User: This nanobody is designed against a DUF35 domain-containing protein from Leptolyngbya sp. FACHB-36. How does it sit?

Target: MTEICPPSSFPNHRYDFGDSVVAVPISEGGTVEAIWHHDDHWRYHLRGLKQCSACWWCEDQLKPACPRCFAPWNSIAPCGSCGLSPDDLP

Starting nanobody: QVQLQESGGGLVQAGGSLRLSCAASGTISNILFEGWYRQAPGKERELVAGIFSDGGTIYADSVKSRFTISRDNAKNTVYLQMNSLKPEDTAVYYCAAHYLYKYLTEYWGQGTQVTVSS

Folding the sequences together gives this model.
């Protein structure tokens, strides 16, 4: 739970449209569908969440996720949950 | 603390227009974002358009140039003008609001049906 997002580096947002991420406060994975910059913070709207589906997330509330199973995953080694290899990404 | 009431849905032929309204009441300070979402049967709910507290707007690619979101601050009402409607736009449309801050606060309206016949 975060009332105020920490400042982020401008102009580069960490996540792009279509990225799979985990919204850490709710432990749910979703896909980035919108990005907005406000008050020195990048905020992200996610598709596929069951909770807080109208919420906007700060960068520090998100982690990269496996696009197949939405487990936390940084795409360097095979996904620890479902085994998806980085070499098999489209 | 916030109640959202949608109106303006209905049946319309392809190529037609509708204007949806979302009237907000209650404690409306600190709303960061007001958005329109839609859900067709068997599909996930998706963001259609939204307007931020600073006036910035966003649109899904599928509705860009056809839909326009606006806000009347005196009436605390957000509008979605939908032009050039297609059968693919058929869905229940929901208004939602997200507050700045803690405890993942969001509010939803009850939904209004939009049906576009070919």
């Amino acid at each position: 739970m975060t009332e105020i997002c920490p400042p982020s580096s401008f102009p580069n947002h960490r996540y792009d449209f279509g990225d799979s991420v985990v919204a850490v406060p709710i432990s749910e994975g979703g896909t980035v569908e919108a990005i907005w910059h406000h008050d020195d913070h990048w905020r992200y709207h996610l598709r596929g969440l069951k909770q807080c589906s109208a919420c906007w997330w700060c960068e520090d509330q998100l982690k990269p996720a496996c696009p197949r199973c939405f487990a936390p995953w940084n795409s360097i080694a095979p996904c620890g949950s479902c085994g998806l290899s980085p070499d098999d990404l489209p | 603390q916030v109640q959202l009431q949608e109106s303006g849905g209905g049946l319309v032929q392809a190529g037609g227009s509708l204007r949806l309204s979302c009237a907000a009441s209650g404690t409306i300070s600190n709303i960061l974002f007001e958005g329109w979402y839609r859900q067709a049967p068997g599909k996930e709910r998706e963001l259609v358009a939204g307007i931020f507290s600073d006036g910035g707007t966003i649109y899904a690619d599928s509705v860009k140039s056809r839909f326009t979101i606006s806000r009347d601050n005196a009436k605390n009402t957000v509008y979605l003008q939908m032009n050039s409607l297609k059968p693919e736009d058929t869905a229940v449309y929901y208004c939602a609001a997200h507050y700045l801050y803690k405890y993942l606060t969001e509010y939803w309206g009850q939904g209004t049906q939009v049906t576009v016949s070919s």

Advisor: Numbering runs sequentially along each chain, not by an antibody scheme. CDR1 and CDR2 lie against the target's Trp36 and Trp56, CDR3 follows its loop from Cys52 to Trp57, and framework Tyr37 hydrogen-bonds to its His45. All structures and outcomes here come from computation, not experiment.

User: What does valine in place of the binder's Phe52 do?

Advisor: This CDR2 ring rests on the target's Trp36 and Trp56. The predicted effect is negative, and no reliable pose emerges. Valine is probably too short to span both tryptophans, so the starting design remains the running best.

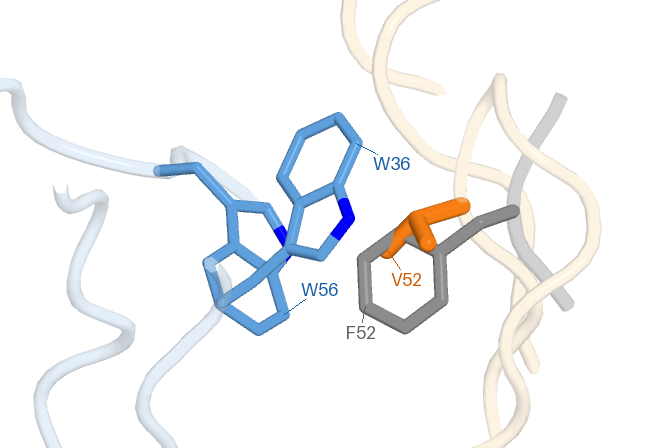
Valine in place of Phe52 by target Trp36 and Trp56, with the old side chain gray, the new one orange and target residues blue. Throughout, dashed lines are the polar contacts of just the one model drawn; the text follows the consensus of the predictions, so the two can differ.

User: And methionine in place of the binder's Phe33?

Advisor: Phe33, in CDR1, leans on the target's Trp56. The modelled interface deteriorates sharply, leaving the pose uncertain, and Phe33 stays. A flexible chain may be a poor substitute for a flat ring here.

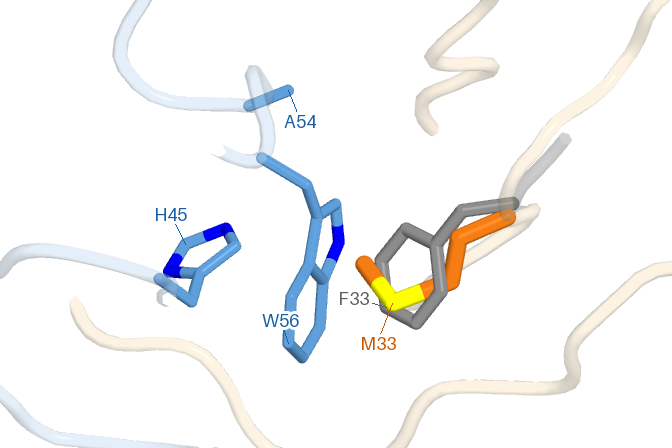
Methionine in place of Phe33, overlaid on the earlier pose, near target His45, Ala54 and Trp56.

User: What about valine in place of the binder's Leu32, with arginine in place of Phe52?

Advisor: Leu32 touches the target's Trp36 and Arg43, while Phe52 bridges the tryptophans. The pair is expected to hurt badly and is dropped. With no dependable pose, blame is hard to assign, though burying arginine's charge could be costly.

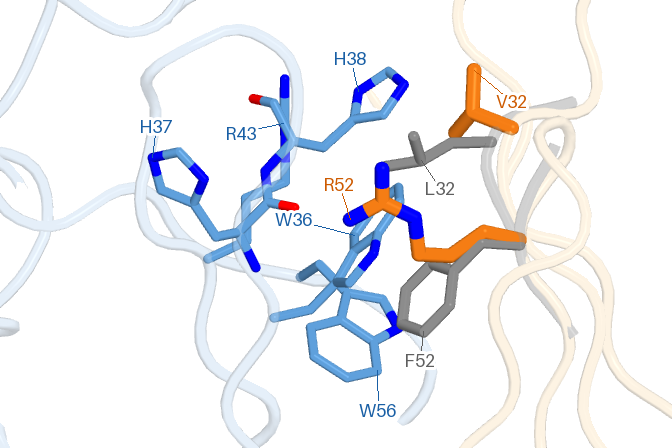
Valine at 32 and arginine at 52, overlaid on the earlier pose, near target Trp36, Arg43 and Trp56.

User: Suppose glutamine goes in place of the binder's Phe33?

Advisor: That removes the ring lying against target Trp56. It is predicted to be very harmful, with no settled pose, so Phe33 remains. Like methionine, glutamine lacks an aromatic face, which this spot seems to need.

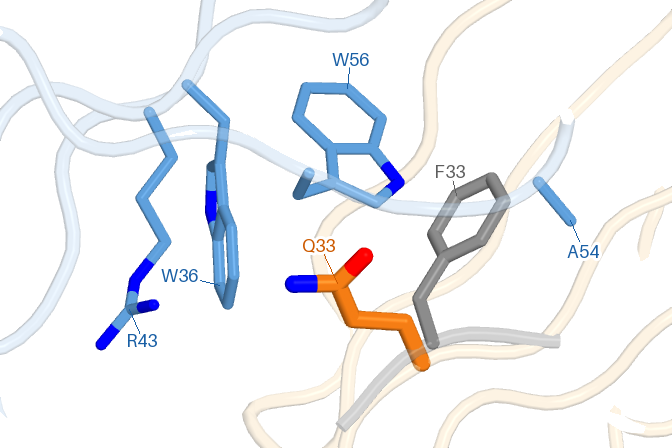
Glutamine in place of Phe33, overlaid on the earlier pose, near target Trp36 and Trp56.

User: How about methionine in place of the binder's Phe52?

Advisor: The ring between target Trp36 and Trp56 is replaced, and the modelled interaction gets stronger. Met52 keeps both contacts, and the binder's Leu47 gains one with target Glu33. Methionine plausibly offers the reach valine lacks while bending to fit. This becomes the running best.

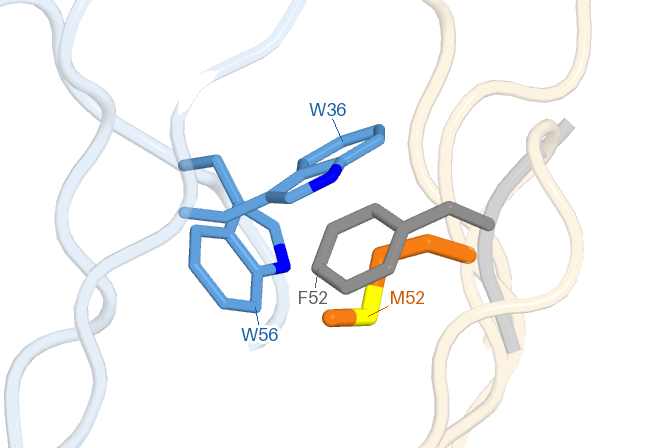
Methionine in place of Phe52, with target Trp36 and Trp56.

User: Next, tryptophan in place of the binder's Phe33 and serine in place of Thr105?

Advisor: Phe33 now touches target His45 and Trp56, while Thr105 in CDR3 only grazes Cys52. The predicted effect is positive, and both carry forward. Trp33 keeps the same partners, and Ser105 brushes target Cys52 and Cys55. A broader ring may cover more surface, but neither mutation is tested alone.

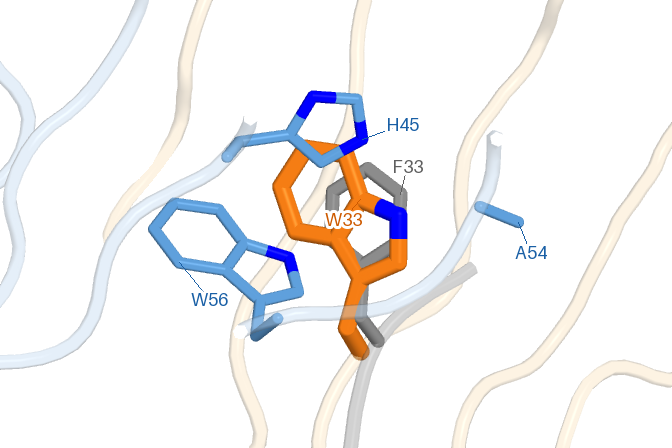
Tryptophan in place of Phe33, with target His45, Ala54 and Trp56.

User: What follows from proline in place of the binder's Ser53 and tryptophan in place of Tyr59?

Advisor: Both are in CDR2: Ser53 skims target Trp36 and His38, and Tyr59 has no lasting contact. This step is predicted to be strongly harmful and is discarded. No trustworthy pose results, and the old contacts explain little, though proline might distort the loop.

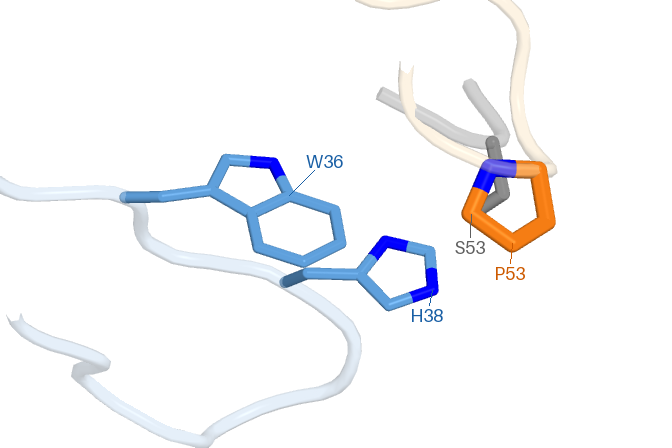
Proline in place of Ser53, with target Trp36 and His38.

User: And proline in place of Ser53 with methionine in place of the binder's Leu104?

Advisor: Ser53 makes only those glancing contacts, whereas Leu104 in CDR3 nestles against target Ile26, Cys52 and Trp57. The modelled interaction gets weaker, so neither is kept. Pro53 meets target Trp36, but the binder's Asp54 loses its hydrogen bond and packing there, and Met104 misses target Trp57. Either loss could matter.

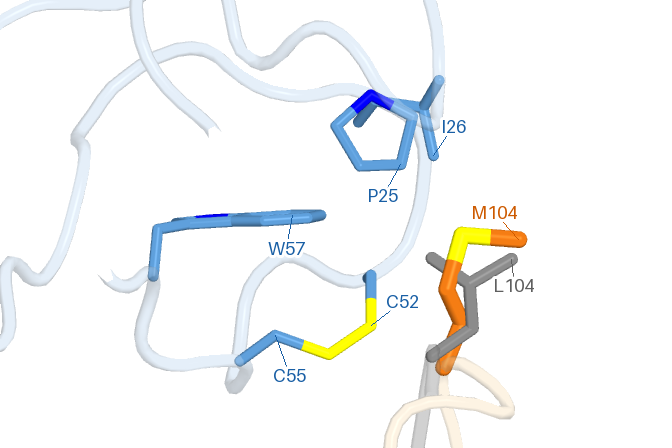
Methionine in place of Leu104, with target Ile26, Cys52 and Trp57.

User: What of tyrosine in place of the binder's His98 and arginine in place of Leu100?

Advisor: In CDR3, His98 lies on target Cys55 and Trp56 and hydrogen-bonds to the Trp56 backbone, while Leu100 hardly reaches Arg43. The pair is predicted to be harmless but no real gain, so the running best stands. Tyr98 preserves histidine's contacts, and Arg100 forms a salt bridge with target Glu3. That bridge may be too exposed to water to add much.

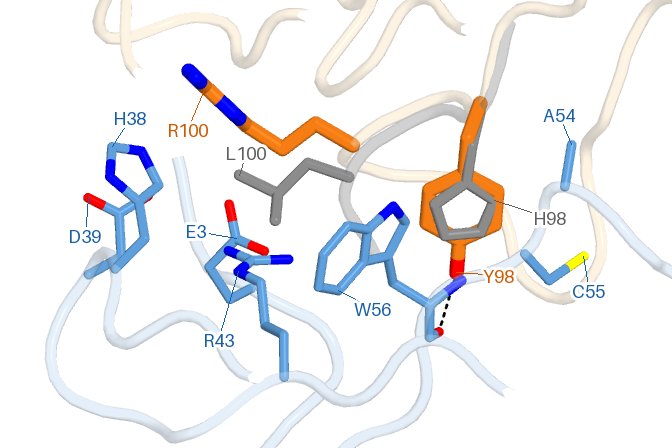
Tyrosine at 98 and arginine at 100, with target Glu3, Arg43, Cys55 and Trp56.

User: Does valine in place of the binder's Ile58 matter?

Advisor: This CDR2 residue sits against target Ala34 and Trp56. The modelled interface improves, and Val58 is kept. It holds both contacts, while the binder's Leu47 picks up target His45. Perhaps the smaller side chain lets the surfaces settle closer.

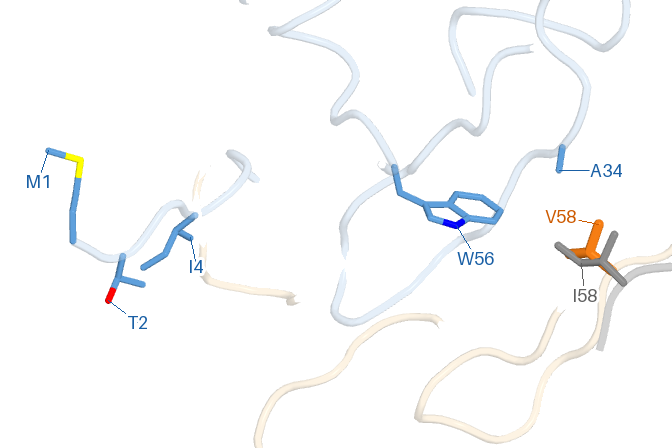
Valine in place of Ile58, with target Ala34 and Trp56.

User: Then proline in place of the binder's Val58, with phenylalanine in place of Tyr101?

Advisor: Val58 touches target Ala34 and Trp56, and Tyr101 in CDR3 rests on Ile4. The predicted effect is strongly negative, so both are dropped. Pro58 has no stable contact, and Phe101 merely brushes target Glu3. Lost packing or the missing hydroxyl could be responsible.

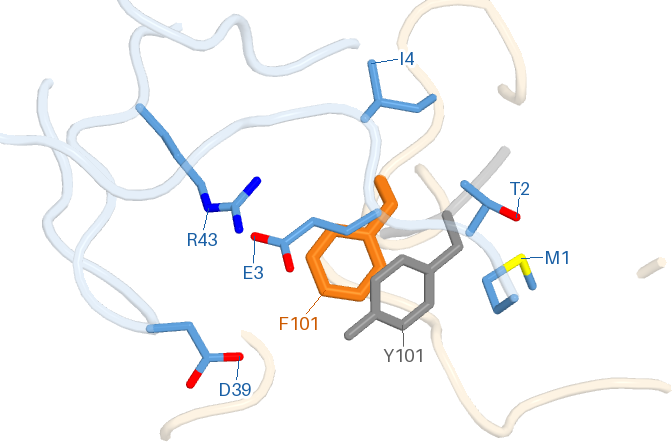
Phenylalanine in place of Tyr101, with target Glu3, Ile4, Asp39 and Arg43.

User: What happens with methionine in place of both Asp54 and Leu104 in the binder?

Advisor: Asp54 in CDR2 touches and hydrogen-bonds to target Trp36, and Leu104 contacts Ile26, Cys52 and Trp57. The modelled interaction gets much weaker, and the running best is unchanged. Met54 only skims target His38, while Met104 trades Ile26 and Cys52 for Pro25. Losing the hydrogen bond and leucine's fit may both contribute.

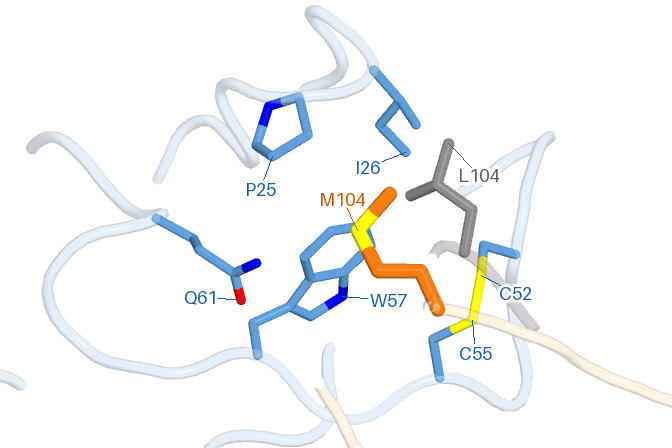
Methionine in place of Leu104, with target Pro25, Ile26, Cys52 and Trp57.

User: And leucine in place of the binder's His98?

Advisor: His98 covers target Cys55 and Trp56 and bonds to the latter's backbone. This mutation is expected to hurt considerably and is not kept. Leu98 retains only Cys55, the pose shifts, and the binder's Leu104 leaves target Ile26 and Cys52. Since tyrosine is tolerated in its paired step, a ring that can hydrogen-bond seems important.

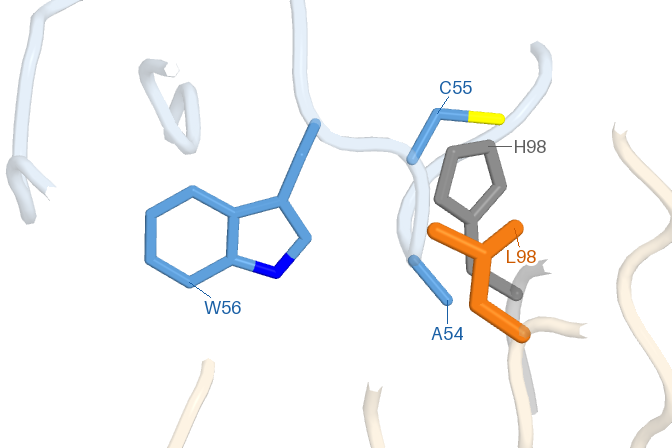
Leucine in place of His98, with target Ala54, Cys55 and Trp56.

User: How does tryptophan fare in place of the binder's Asp54?

Advisor: Asp54 supplies a hydrogen bond and packing to target Trp36. The modelled interface deteriorates severely, without a credible pose, so Asp54 stays. Tryptophan, like methionine, is bulkier and probably cannot reproduce that bond.

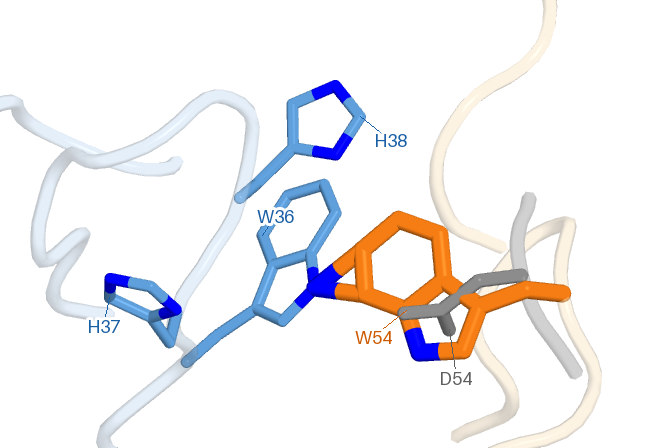
Tryptophan in place of Asp54, with target Trp36, His37 and His38.

User: What about isoleucine in place of the binder's Glu106?

Advisor: This CDR3 glutamate touches target Cys52 and hydrogen-bonds to the backbone of Cys52, Ser53 and Ala54. The mutation is predicted to be very harmful and is discarded. The pose becomes uncertain, likely because isoleucine's side chain cannot accept hydrogen bonds.

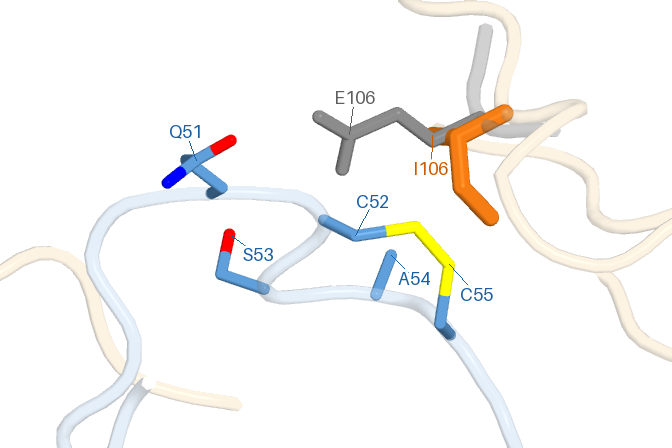
Isoleucine in place of Glu106, with target Cys52, Ser53 and Ala54.

User: And threonine in place of the binder's Ile28, with aspartate in place of Leu32?

Advisor: In CDR1, Ile28 has no regular contact, and Leu32 now leans on target His38. The pair is expected to help, and both are kept. Thr28 stays clear, and Asp32 only grazes target Trp36 and His38. The binder's Leu100 gains target Trp36 and Trp56, and His98 gains Ala54, although Glu106 loses its bond to Ala54. CDR3 may be settling into freed space, but neither mutation can be credited alone.

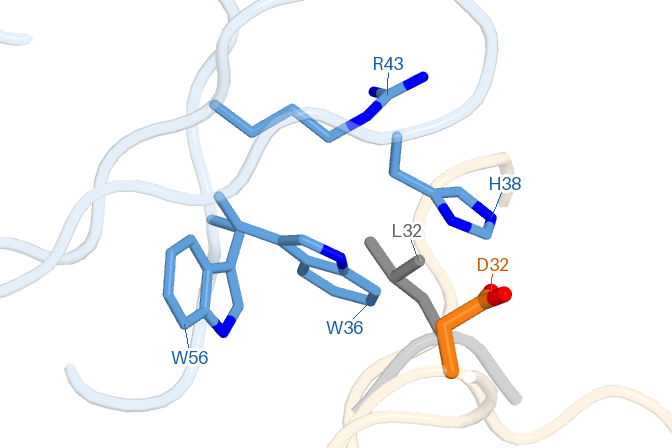
Aspartate in place of Leu32, with target Trp36, His38, Arg43 and Trp56.

User: Which design comes out best overall?

Advisor: The one carrying Thr28, Asp32, Trp33, Met52, Val58 and Ser105. Its modelled interface is confident and far better than the starting one.

Final nanobody: QVQLQESGGGLVQAGGSLRLSCAASGTTSNIDWEGWYRQAPGKERELVAGIMSDGGTVYADSVKSRFTISRDNAKNTVYLQMNSLKPEDTAVYYCAAHYLYKYLSEYWGQGTQVTVSS

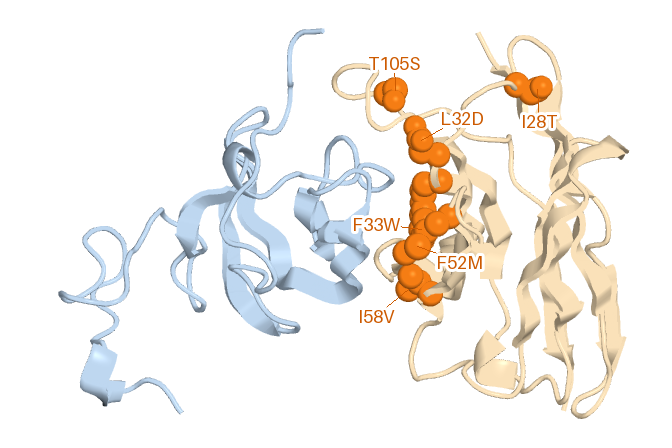
The final complex, target pale blue and binder pale orange, with side chains that differ from the start as orange spheres.

User: So what does this target want from a binder?

Advisor: The predictions favor close packing around the target's Trp36 and Trp56: an aromatic ring at binder position 33, a long, flexible nonpolar chain at 52, and leucine at 100. Compact valine suits 58, beside target Ala34, and leucine suits 104, against Ile26, Cys52 and Trp57.

They also favor keeping the binder's hydrogen bonds: Asp54 to target Trp36, a polar ring at 98 to the Trp56 backbone, and Glu106 to the backbone of Cys52 and Ser53. In the final model, binder Tyr37 also bonds to target His45, and Tyr101 to Asp39 and Arg43.

They argue against losing the ring at 33, shortening 52 to valine, or putting hydrophobic side chains in place of Asp54, His98 or Glu106. Proline at 53 or 58, arginine at 52 and methionine at 104 also look unfavorable, though each appears only in paired mutations.